# Mutations in a minibinder against the Bradyrhizobium lysozyme inhibitor LprI N-terminal domain-containing protein

Target sequence: MKWMLVVLVGGISPVNTDLVFDKFSDCLSAEEQMRQHYADAFDAWDRTAAARIDRRSDYKKARDIEAKRLLSNVGTCVPHGGGDSLPVTAPQQQPSAPASQQPAATPSPQPTPRP

Starting binder: DNYFYKYYTKDEKEFMREMEKLMYKVFLKSSLEDIVEYIILRISFALAKKEGDDKKAKRIMKRIKRLVDRLQ

In silico complex, binder last:
Amino acid sequence: MKWMLVVLVGGISPVNTDLVFDKFSDCLSAEEQMRQHYADAFDAWDRTAAARIDRRSDYKKARDIEAKRLLSNVGTCVPHGGGDSLPVTAPQQQPSAPASQQPAATPSPQPTPRP
Amino acid sequence: DNYFYKYYTKDEKEFMREMEKLMYKVFLKSSLEDIVEYIILRISFALAKKEGDDKKAKRIMKRIKRLVDRLQ
């Protein structure tokens, strides 16, 4: 069974991200990383723009609207079966395939290979 | 809830929705610098529309599309 990350953009429009994961926990982690990545980008921008732009009050209003919109984006992980989905791993991989770090939930792939 | 949408045309709202969809497909693999640039451009578009500077707004839309296409 595979899991796809679906994002509710602006709190209204569902978007299939085409990010597909073998494990539900990996899909949940990707959702958290998405929200953290946006928050980090807004924080980095806010520090830089506040120092450099004279129109900080109009900018801050526009920035707050974008932040609220993006922070209202929430992800959910839905079952995704039988598709031609691509692998989950992004080019910027975590340093040692963290999925292999955690103990496997199942001891081995038992249902399909032979039984 | 978006205060700036009163300055946007219907086509501009649709454009921004389409760009957001495409960005979420590449969001996790995009660098922070590219995401910051995307946010800057969206904010700059909102400000240009509030100021009534339609020439600048059109240039910003083209820059957004080029950035988003490059990240795909």

All structures and binding effects described here were computed rather than measured, so read each as a prediction.

Mutant 1. F27->T changed a residue in the binder's first helix that lay against target M34 and Y38. The mutation was predicted to be deleterious, so the starting design remained the template, the best design so far. The mutant could not be placed reliably on the target. Threonine's hydroxyl probably suited this largely nonpolar patch poorly.

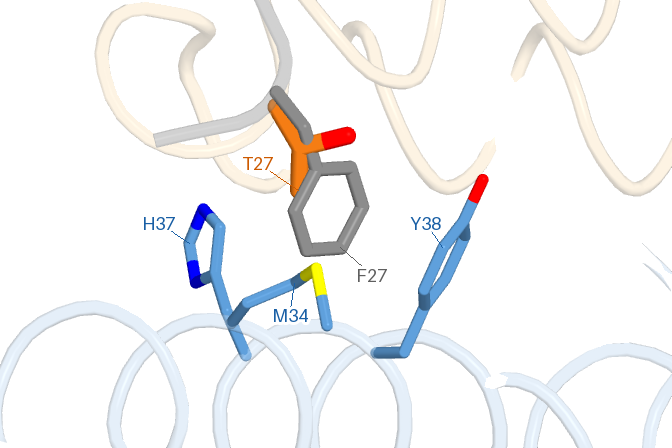
F27->T overlaid on the template's pose, with the old side chain gray, the new one orange, and target M34, H37 and Y38 blue. In every panel, a dashed line is a polar contact in that particular model; the text follows the consensus of the predictions, so the two can differ.

Mutant 2. F27->V replaced the same ring beside target M34 and Y38. Computed binding went up, and this mutant became the template. Valine kept both contacts, and its backbone hydrogen-bonded to target H37, which lost its bond to binder S30. Since valine and threonine have similar shapes, the position appeared to need nonpolar character more than bulk.

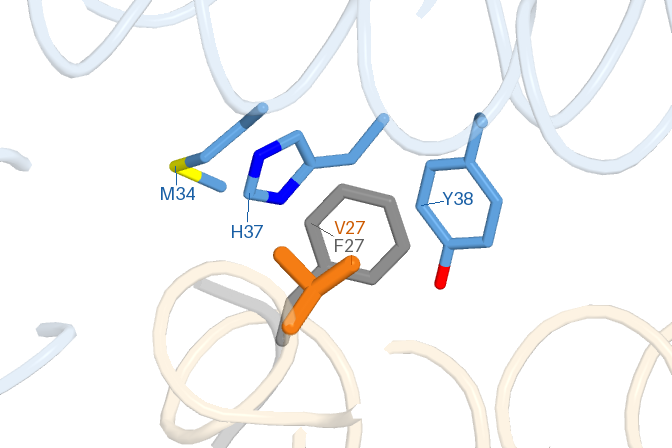
F27->V beside target M34, H37 and Y38.

Mutant 3. I39->M and R42->H altered the binder's second helix. I39 had touched target A41 and F42, while R42 lay against target L70 and formed a salt bridge with E66. The pair scored far below the template and was dropped. No dependable binding pose emerged. Flexible methionine may have fitted poorly, or the shorter, mostly uncharged histidine may have lost the salt bridge.

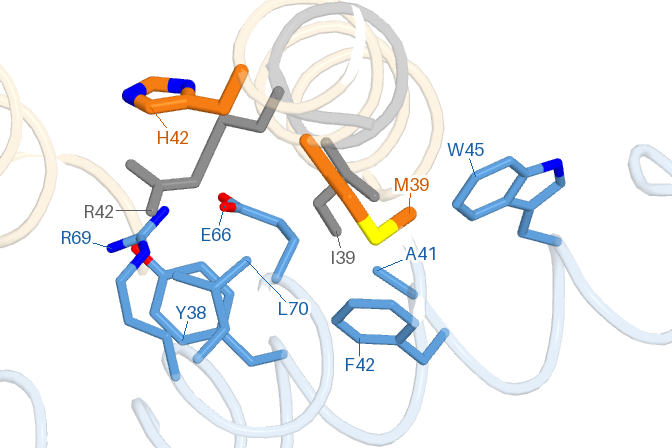
I39->M and R42->H with target A41, F42, E66 and L70.

Mutant 4. R17->E and Y24->N both fell in the first helix. Binder R17 sat near the like charge of target R69, while Y24 touched target V7, V9, M34 and Y38 and hydrogen-bonded to N73 and the L70 backbone. The combination was predicted to be very harmful, and the template stayed. The modeled placement was uncertain. A polar amide among hydrophobic residues could have been costly, but its effect could not be separated from the charge reversal.

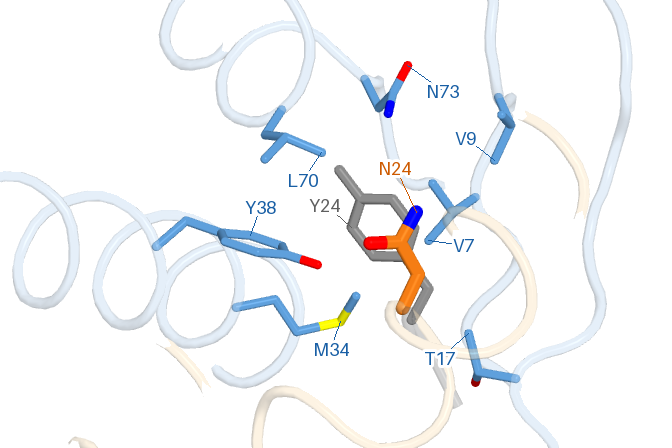
Y24->N overlaid on the template's pose, near target V7, V9, M34, Y38 and N73.

Mutant 5. Y24->A removed the binder ring that spanned target V7, V9, M34 and Y38 and hydrogen-bonded to L70 and N73. It was predicted to be beneficial and was carried forward. Alanine touched only target V7, so the contacts did not explain the gain. Its strong helical preference, or relief of crowding, may have outweighed the lost interactions.

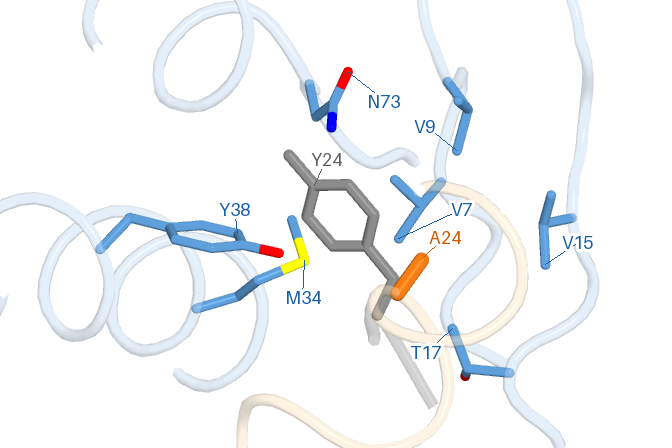
Y24->A with target V7, V9, M34, Y38 and N73.

Mutant 6. R42->H was paired with L47->F in the second helix. Binder R42 had engaged target E66 and L70, and L47 rested on target D58, Y59 and A62. Computed binding went down sharply, and neither mutation was kept. No trustworthy complex was obtained. Sharing R42->H with mutant 3 cast suspicion on losing the salt bridge, although the bulkier phenylalanine could also have been responsible.

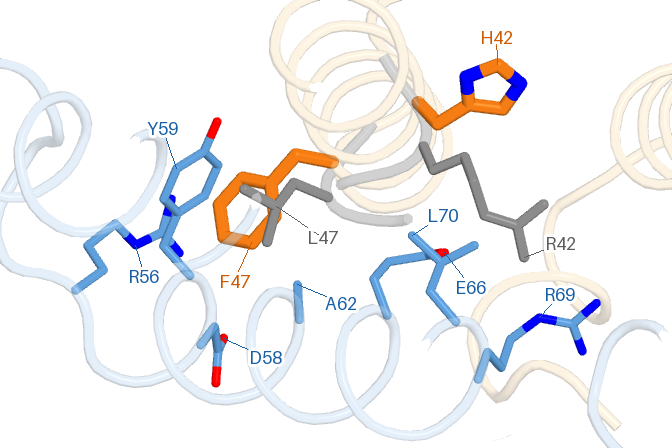
L47->F and R42->H near target D58, Y59, A62, E66 and L70.

Mutant 7. Y3->V changed a binder loop residue touching target K61, and L28->T changed a first-helix residue nestled among target L19, A30, Q33 and M34. Together they were predicted to be strongly deleterious, leaving the template as it was. The binder found no reliable position. Short, polar threonine may have filled the leucine's pocket badly, though the loop mutation could have contributed.

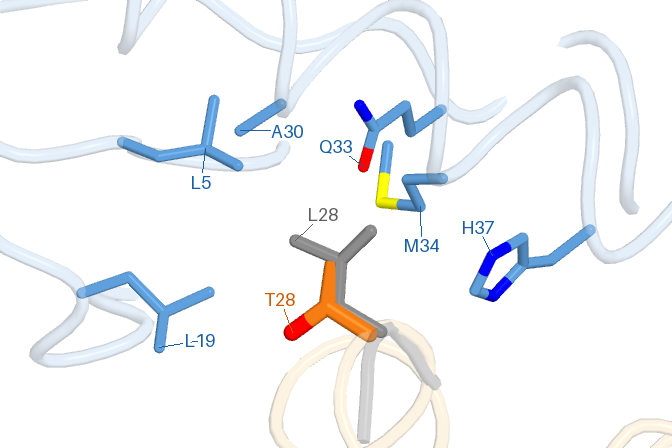
L28->T overlaid on the template's pose, among target L19, A30, Q33 and M34.

Mutant 8. N2->I and E20->V were made together. In the binder's opening loop, N2 touched target I65; in its first helix, E20 touched target V9 and L70 and formed a salt bridge with R69. The pair was predicted to be neutral and was not adopted. I2 made no lasting contact, while V20 retained target V9 and L70. The salt bridge seemed dispensable, unless other changes offset its loss, such as binder Y5 settling against R69.

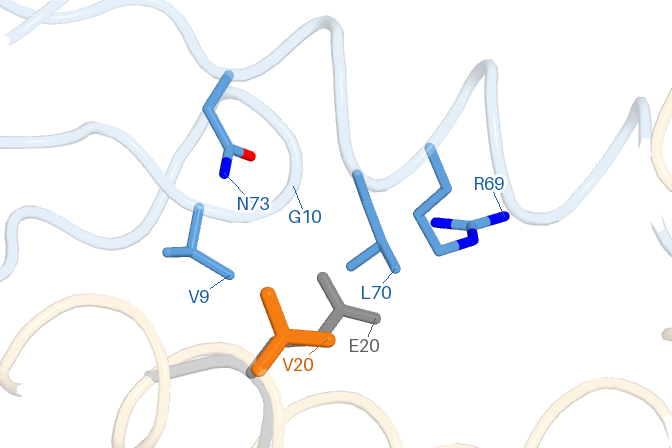
E20->V with target V9, R69 and L70.

Mutant 9. I40->S and L47->V shortened two second-helix side chains, of which I40 had touched target W45 and L47 target D58, Y59 and A62. This mutant scored above the template and replaced it. S40 only grazed W45, V47 kept D58 and Y59, and binder I39 gained contact with target Y38. Smaller side chains may have let the helix seat better, but neither mutation could be credited alone.

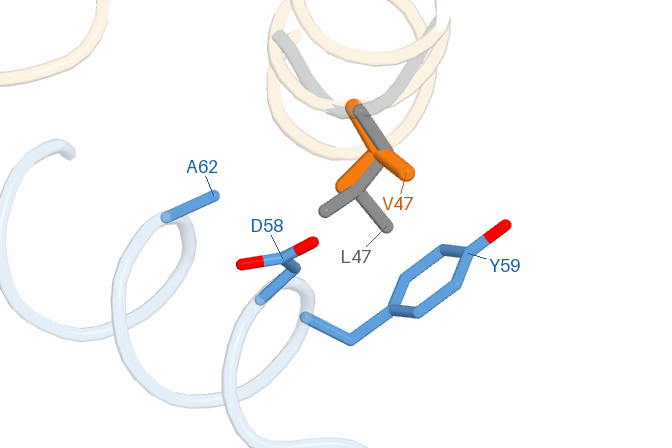
L47->V beside target D58, Y59 and A62.

Mutant 10. I39->K changed the second-helix residue lying against target Y38, A41 and F42. The mutation was predicted to be very harmful and was discarded. Lysine still reached both aromatic rings but lost A41, and binder E20 lost its salt bridge with target R69. The likely cost was placing a charge in a hydrophobic patch, which new hydrogen bonds elsewhere apparently could not repay.

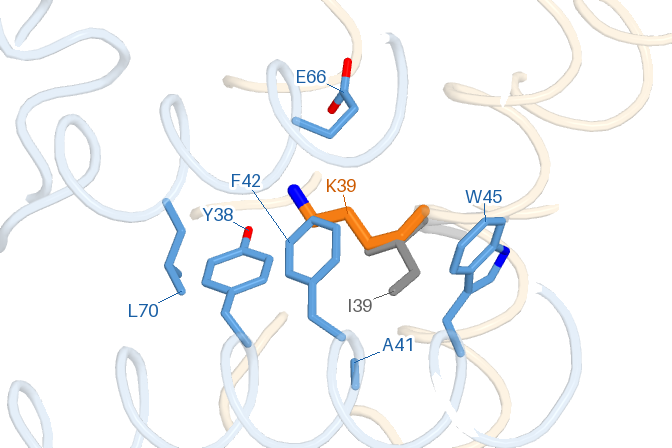
I39->K among target Y38, A41, F42 and W45.

Mutant 11. A24->G and L28->P altered the first helix, where A24 touched target V7 and L28 touched target L19, A30, Q33 and M34. Computed binding went down steeply, so the template stood. The model gave no credible pose. Glycine favors a flexible backbone and proline cannot donate a helical hydrogen bond, so either might have disrupted the helix as well as its packing.

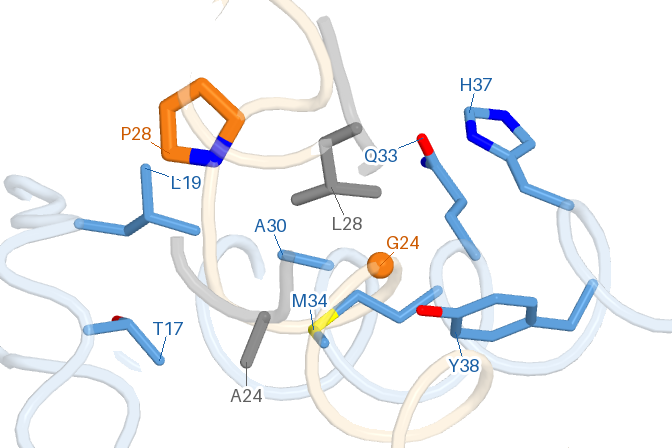
L28->P and A24->G overlaid on the template's pose, near target L19, A30, Q33 and M34.

Mutant 12. N2->M changed the binder loop residue beside target I65, and V36->Y changed a second-helix residue touching target A41. The pair was predicted to be helpful, and both entered the template. M2 had no persistent partner, whereas Y36 lay against target A44 and W45 and hydrogen-bonded to T48. Tyrosine's longer reach offered a plausible explanation, although neither mutation was tested alone.

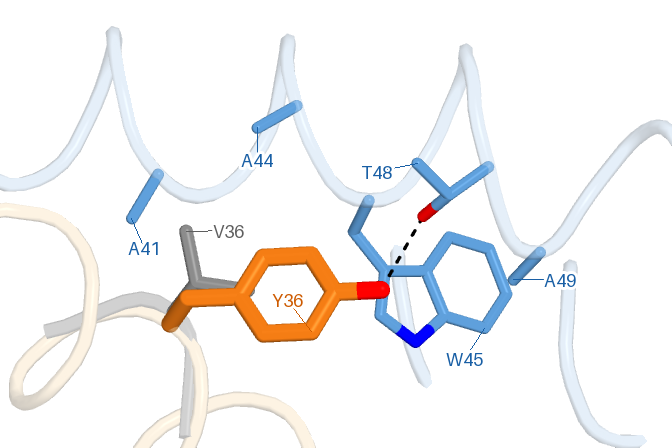
V36->Y with target A41, A44, W45 and T48.

Mutant 13. L28->K replaced the binder leucine surrounded by target L19, A30, Q33 and M34. It scored far below the template and was set aside. Its position on the target could not be established. This single mutation showed the site's own sensitivity, probably because a charged amine was poorly accommodated in a mostly nonpolar pocket.

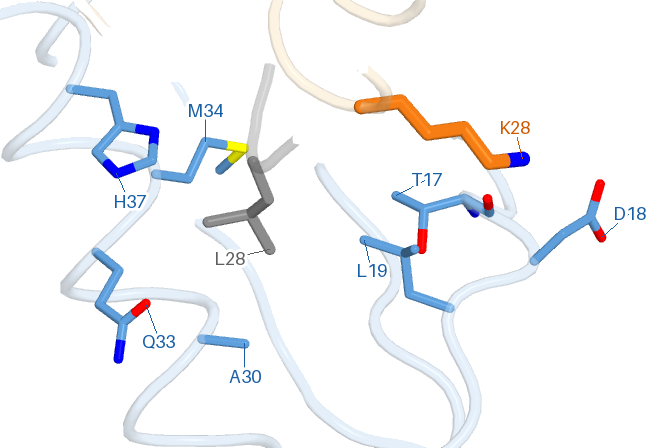
L28->K overlaid on the template's pose, beside target L19, A30, Q33 and M34.

Mutant 14. A46->G removed a second-helix methyl group that only brushed target A62. Computed binding stayed about level, and the template was retained. Glycine held no stable contact, while binder E20 regained the salt bridge with target R69 that had lapsed in mutant 12. The methyl group probably contributed little to the interface.

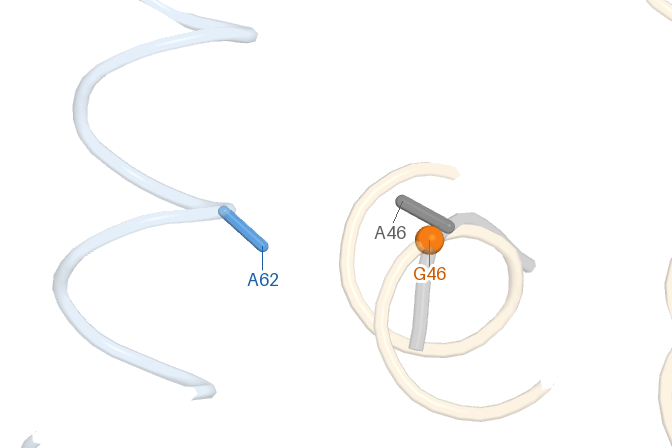
A46->G beside target A62.

Mutant 15. L28->S substituted the first-helix leucine that contacted target L19, A30, Q33 and M34. The mutation was predicted to be strongly deleterious and was not kept. No convincing arrangement of the complex resulted. Serine is small, polar and uncharged, which suggested that this pocket needed hydrophobic filling and that avoiding charge was not enough.

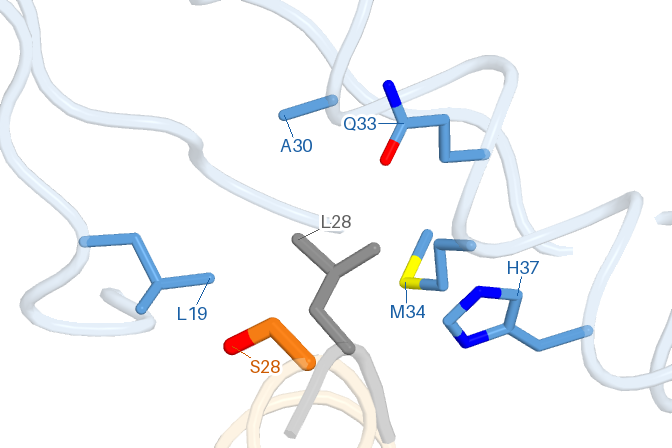
L28->S overlaid on the template's pose, with target L19, A30, Q33 and M34.

Mutant 16. R17->G removed a first-helix side chain that lightly touched target V9, I12 and S13. It was predicted to be harmless but brought no gain, and the template was unchanged. Glycine just skimmed target V9, consistent with a peripheral position that supplied little packing.

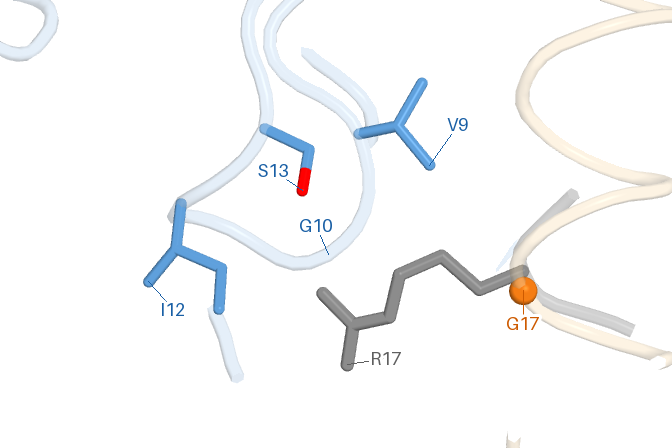
R17->G near target V9, G10, I12 and S13.

The best design overall was mutant 12, which carried N2->M, Y24->A, F27->V, V36->Y, I40->S and L47->V. It scored far above the starting design, and its interface was modeled with confidence.

Final binder: DMYFYKYYTKDEKEFMREMEKLMAKVVLKSSLEDIYEYISLRISFAVAKKEGDDKKAKRIMKRIKRLVDRLQ

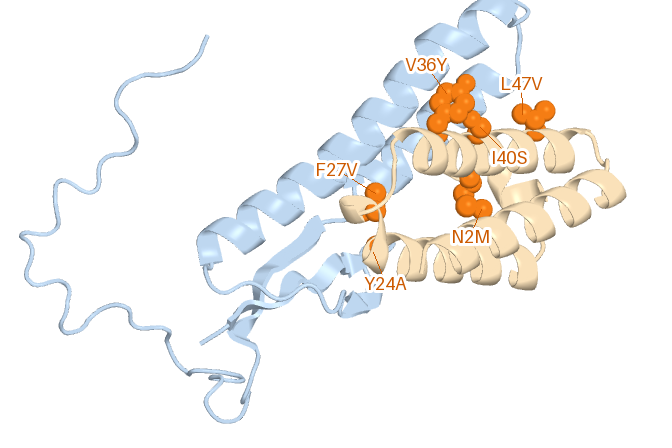
The final complex, with the target pale blue, the binder pale orange and side chains that differ from the start as orange spheres.

The predictions favored a binder with hydrophobic side chains of moderate size along two helices. The clearest anchors were binder L28, among target L19, A30, Q33 and M34, and binder I39, against target Y38, A41, F42 and W45. On the first helix, alanine at 24 and valine at 27 were preferred to the original aromatic rings. Paired mutations gave less direct support for binder Y36 reaching target W45 and T48, R42 pairing with target E66, and smaller residues at 40 and 47. Binder F4, I35 and I43 also supplied packing but were never varied.

The predictions disfavored polar or charged residues at binder 28, lysine at 39 and threonine at 27, as well as glycine at 24 combined with proline at 28. Binder positions 2, 17, 20 and 46 tolerated the mutations tried.